User: A loop glycine, with a phenylalanine beside it, marks this site on a DUF4158 domain-containing protein. How does my nanobody meet it?

Target sequence: MSEKMFSEEQLEQLRSFPEISADELIRYFTPTSADVAFVDPGRGRRSVDQLGMLVQLCTLPWLGFVPDDVASAPPAAVARVAERLGVSPAALSLYGHRAQTRSDHLGQVAKYLEWQTAPAGSRAGTVPAGSGDGA

Starting nanobody: QVQLQESGGGLVQPGGSLRLSCAASGFGIAHLAMSWVRQAPGEGREWVSTIRNHGDKKYYADSVKGRFTIARDNVKNTLYLLMDSLKSDDTAVYYCARILSMSESFNYWGQGTQVTVSS

Expert: That glycine is target G64, numbering each chain sequentially. Binder A33 in CDR1 makes a backbone-to-backbone hydrogen bond with it and rests against target F65. CDR3 hydrogen-bonds to target V66 and D68, while framework W47 covers target F6 and L14. The structures, and whether binding rises or falls, are computed predictions that no measurement confirms.

User: Binder I99 in CDR3 only grazes target G64 and F65. What does I99F do?

Expert: Predicted affinity increases, and this variant becomes the working design. The pose shifts, and F99 lies against target L14 and F65. The larger ring probably fills hydrophobic space that isoleucine leaves open.

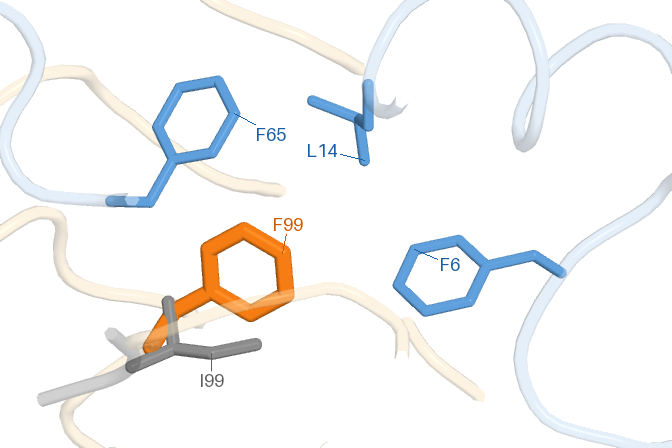
I99F beside target F6, L14 and F65, with the old side chain gray, the new one orange and target residues blue. Only one of the repeated predictions is pictured each time, with dashes for its possible hydrogen bonds; the text counts only contacts that most of the models share.

User: Binder H31 touches target T117, while N53 contacts target L63 and G64 and hydrogen-bonds to the P61 backbone. What about H31Y with N53F?

Expert: The pair comes out far behind in the prediction, with no reliable pose. Phenylalanine cannot replace asparagine's hydrogen bond, a plausible cause, though neither substitution is tested alone.

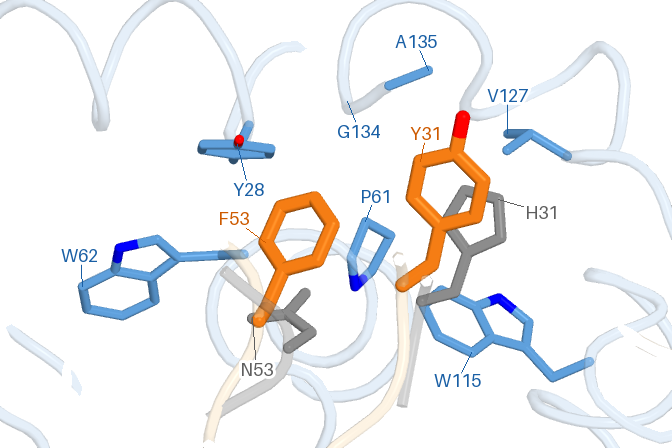
N53F and H31Y, with target residues including Y28, P61 and W62.

User: And N53H at that same position, with R98N where the binder forms a salt bridge to target E114?

Expert: Predicted affinity decreases sharply, and the binder's placement is uncertain. Asparagine lacks the charge for the salt bridge, and histidine may fit poorly against the target backbone.

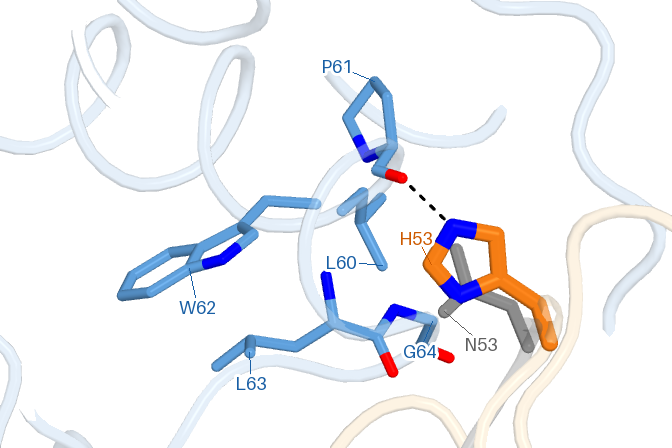
N53H beside target L60 through G64.

User: Binder L100 touches target L60, L106 and A110 and pairs its backbone with V66, while binder E104 hydrogen-bonds to target S103. How do A33L, N53S, L100P and E104Y fare together?

Expert: They fall far behind in the prediction, without a dependable pose. Proline has no backbone NH to donate, and leucine may crowd target G64, but the four effects cannot be separated.

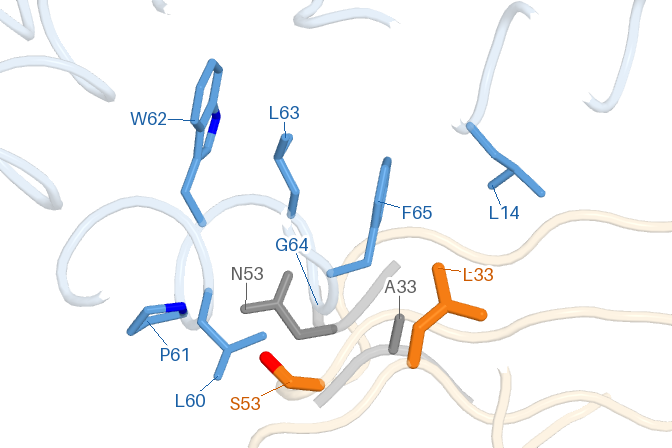
A33L and N53S with target L14 and L60 through F65.

User: Binder S101 lightly brushes target F65, V66, D68 and L106. What happens with S101L?

Expert: There is a large decrease in predicted affinity, and no convincing pose. Light contact need not mean spare room: this position probably needs a small or polar side chain.

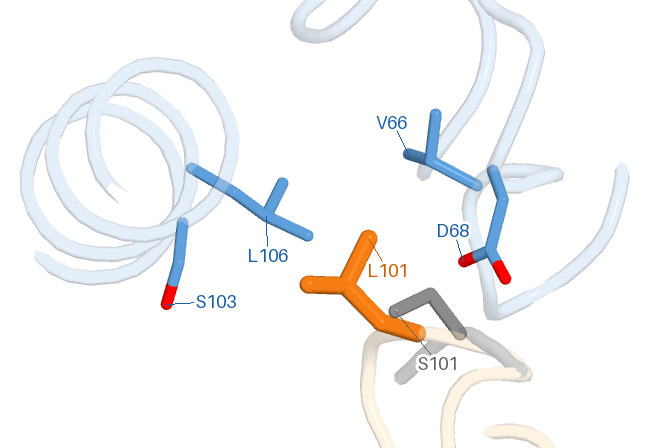
S101L among target V66, D68, S103 and L106.

User: Binder L32 skims target G64, next to the bond from binder A33. What about L32S with A33H?

Expert: This variant comes out behind in the prediction. Its contacts are uncertain, but histidine may be too bulky against the target loop, and serine gives up hydrophobic surface.

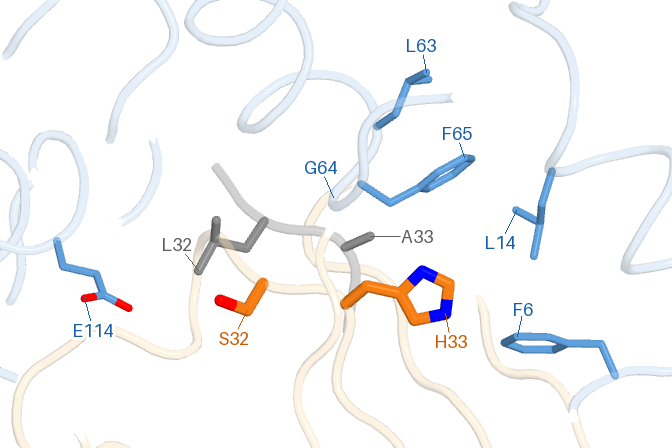
A33H and L32S, with target residues including G64, F65 and E114.

User: Binder H54 hydrogen-bonds to target Y28 and P61, and binder S103 to target D68. F99 rests on target L14 and F65, and binder N107 has no steady partner. What of H54I, F99D, S103E and N107D?

Expert: Predicted affinity decreases greatly, leaving no trustworthy pose. F99D is a likely contributor, since burying a charge against hydrophobic residues is costly, though it is not isolated.

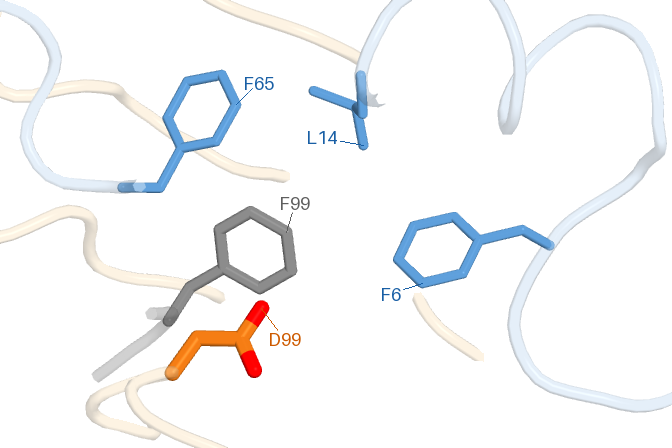
F99D laid onto the earlier design's pose, with target F6, L14 and F65.

User: Binder H31 leans on target T117. What does H31W do alone?

Expert: Predicted affinity is about unchanged, so the working design keeps histidine. Tryptophan reaches target E114 as well as T117, but the extra surface apparently adds little.

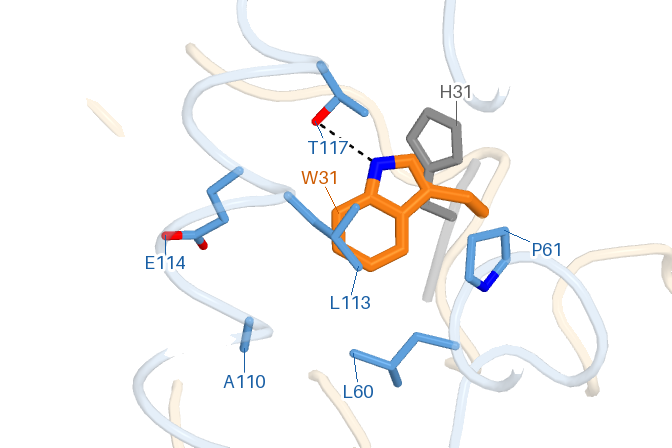
H31W, with target residues including L113, E114 and T117.

User: Binder M102 sits against target F6, L11 and L14. Suppose M102K joins H31T, H54S and R98H, at the positions facing target T117, Y28 and E114?

Expert: The prediction puts this variant far behind and gives no secure pose. Lysine would bring charge to a hydrophobic patch, and histidine probably weakens the salt bridge, so several causes are possible.

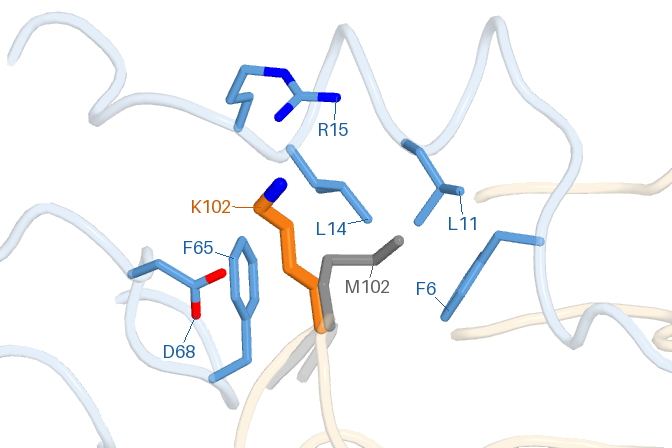
M102K, with target residues including F6, L11 and L14.

User: Binder R52 lies along target L63 and F65, and L100 against target L60, L106 and A110. How about R52W with L100F?

Expert: Predicted affinity decreases steeply. No clear pose emerges, and either ring could be too large or rigid for the space available.

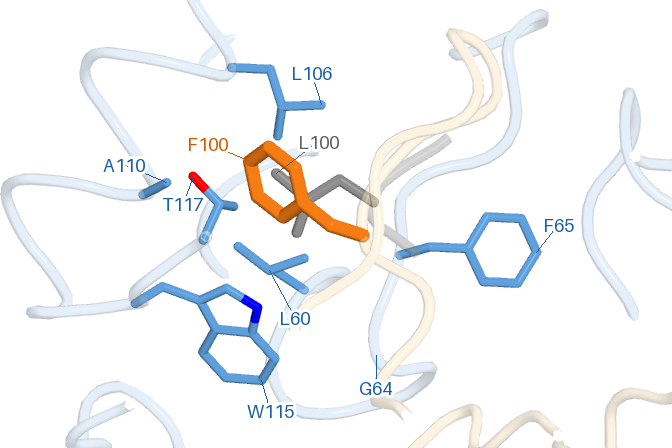
L100F, with target residues including L60, L106 and A110.

User: What about H54F, at the hydrogen bonds to target Y28 and P61, with M102V, on target F6, L11 and L14?

Expert: The pair comes out level in the prediction and is not kept. F54 still touches target Y28 but loses both bonds, while V102 retains methionine's partners. Binder N53 gains a bond to the target W62 backbone and E104 touches target L106, which may compensate.

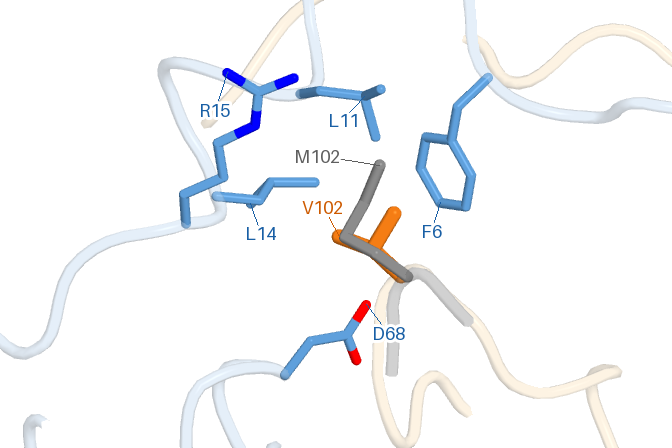
M102V with target F6, L11, L14, R15 and D68.

User: Binder A33 and F99 both touch target F65. What follows from A33V with F99V?

Expert: A large decrease in predicted affinity follows, with the pose unresolved. Valine may be too big beside target G64, too small to replace the ring, or both.

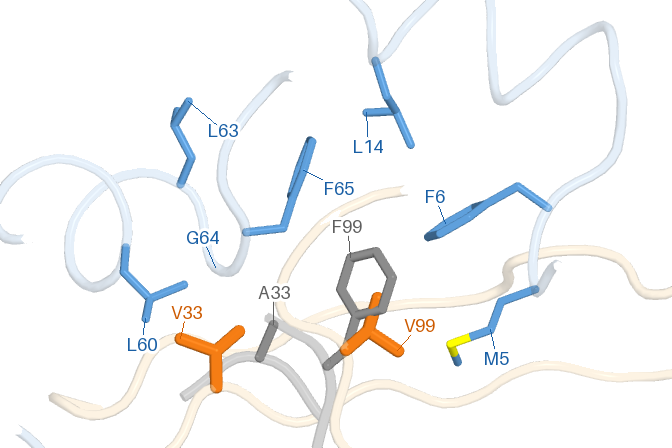
A33V and F99V, with target residues including L14, G64 and F65.

User: Binder F106 contacts target M5 and F6. What if F106M accompanies A33Y and F99H, beside target F65, and S103I, at the bonds to target D68?

Expert: The variant lands far behind in the prediction, with no reliable placement. Every variant that enlarges binder A33 loses ground, suggesting tight space, although each carries other substitutions too.

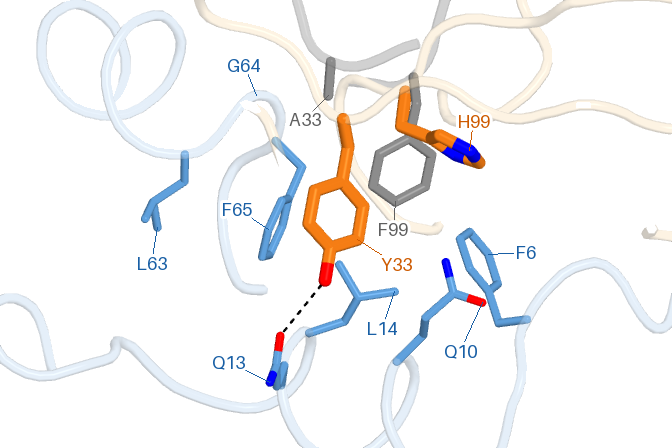
F99H and A33Y, with target residues including L14, G64 and F65.

User: Binder G28 has no steady contact, and M102 touches target F6, L11 and L14. How does G28N with M102P fare?

Expert: It comes out ahead in the prediction, and both substitutions join the working design. P102 rests on target L14 and D68, binder N53 gains a bond to the target G64 backbone, and N28 finds no steady partner. Proline may stiffen CDR3 in a useful shape, but the credit belongs to the pair.

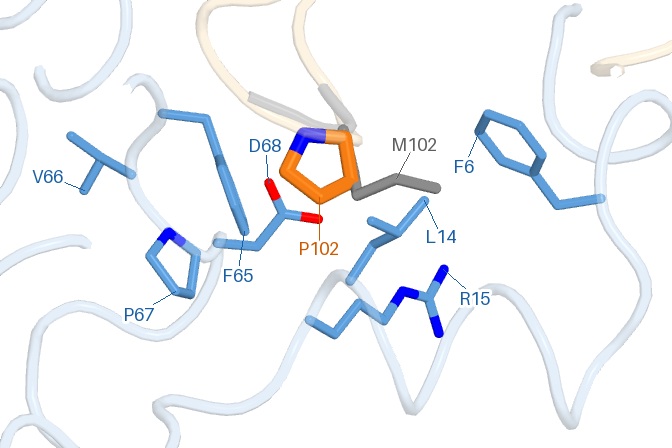
M102P, with target residues including L14, F65 and D68.

User: Binder L32 now touches target L60. What does L32F do?

Expert: Predicted affinity increases, and F32 is carried forward. The ring spans target L60, A110 and E114, probably filling that surface better. Binder F27 also gains contact with target E114, and binder Y108 hydrogen-bonds to it.

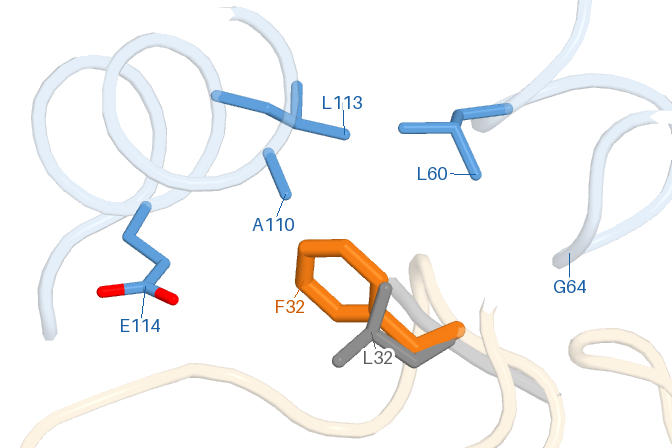
L32F with target L60, G64, A110, L113 and E114.

User: Binder H54 bonds to target Y28 and P61, and P102 touches target L14 and D68. Binder S103 bonds to target D68 and R102, and E104 to the target's own S103. What about H54I, P102V, S103E and E104V?

Expert: Predicted affinity stays about the same, and the working design stands. E103 forms a salt bridge with target R102 but sits near negatively charged D68. V102 touches target L11, L14 and R15, and V104 target S103, while I54 loses steady contact. With hydrogen bonds also changing elsewhere, gains and losses may cancel.

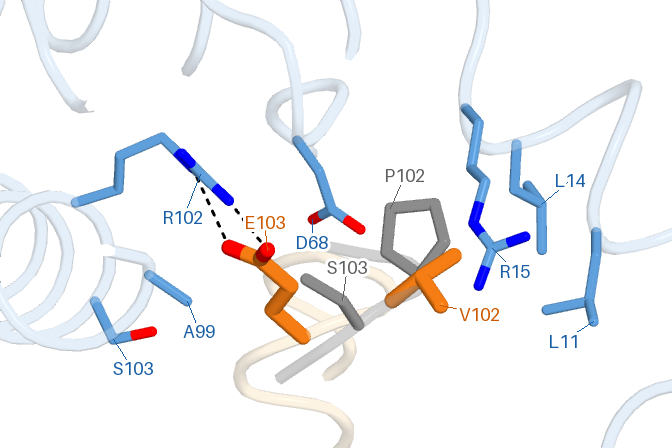
P102V and S103E, with target residues including L14, D68 and R102.

User: Binder F106 rests on target M5 and F6. And F106L?

Expert: The prediction is roughly a tie, so phenylalanine stays. Leucine only grazes target M5, suggesting that the ring's contacts contribute little.

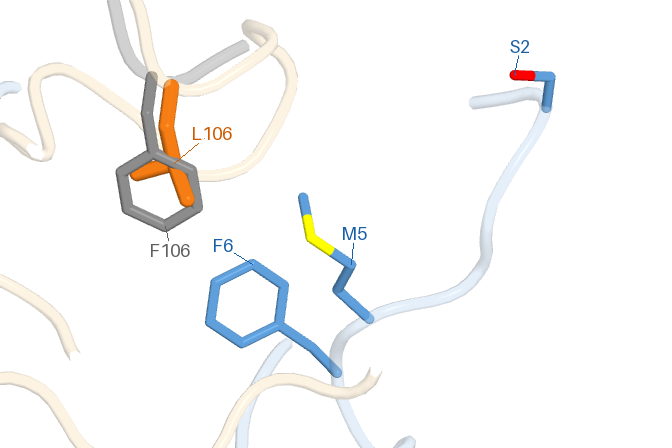
F106L with target S2, M5 and F6.

User: Binder I29 has no steady partner, H31 touches target T117, Y59 touches target L14, and binder S103 bonds to target D68 and R102. What do I29F, H31N, Y59F and S103E do?

Expert: Together they increase predicted affinity and enter the working design. N31 hydrogen-bonds to the target backbone at L113 and Q116, and binder N28 now does so at E114 and Q116, though binder Y108 loses its bond. E103 makes a salt bridge with target R102 and keeps its backbone bond to D68 despite the like charge. F59 still touches target L14, and F29 has no steady contact. The CDR1 bonds may explain the gain, but no substitution is isolated.

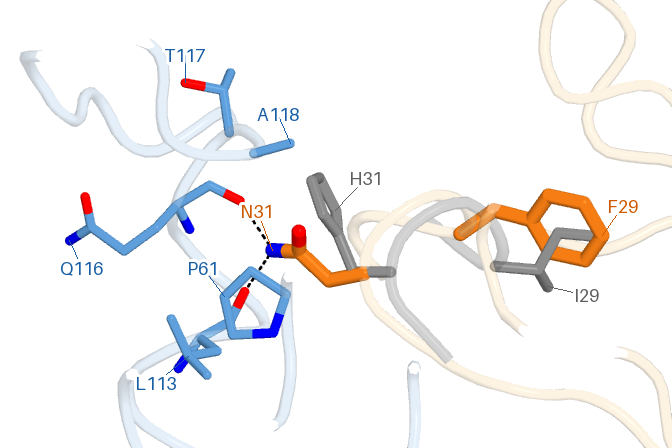
H31N and I29F with target P61, L113, Q116, T117 and A118.

User: Which design is best overall?

Expert: The one carrying G28N, I29F, H31N, L32F, Y59F, I99F, M102P and S103E. It comes out far ahead of the start in the prediction, with a confidently modelled interface.

Its sequence: QVQLQESGGGLVQPGGSLRLSCAASGFNFANFAMSWVRQAPGEGREWVSTIRNHGDKKFYADSVKGRFTIARDNVKNTLYLLMDSLKSDDTAVYYCARFLSPEESFNYWGQGTQVTVSS

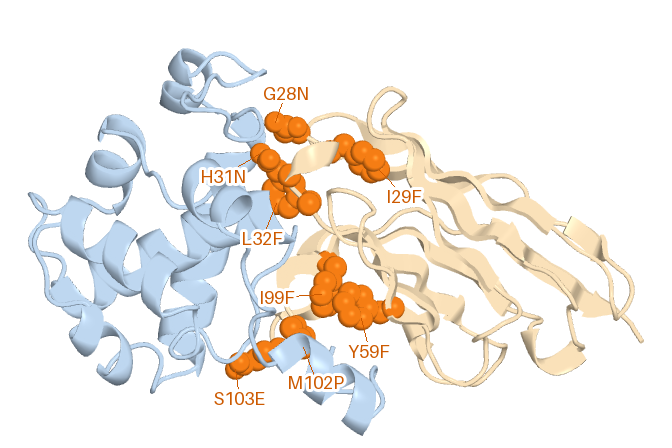
The whole final complex, with the target pale blue, the binder pale orange and side chains that differ from the start as orange spheres.

User: So what does this target want from a binder?

Expert: The predictions favor backbone bonds from binder A33 and L100 to target G64 and V66, flanked by aromatic rings: F99 against target L14 and F65, and F32 against target L60 and A110. Each ring is supported by a single substitution.

Less directly, they favor asparagines at binder 28, 31 and 53 to bond with the target backbone, R98 opposite target E114, and a nonpolar residue such as proline at binder 102. Glutamate at binder 103 is accommodated beside target R102, and binder positions 54 and 106 look more forgiving.

They disfavor leucine in place of the small binder S101. Judging only from combined substitutions, they also argue against enlarging binder A33, replacing N53, R98 or L100, removing the phenyl ring at 99, or putting charge at 99 or 102, against the target's hydrophobic patch.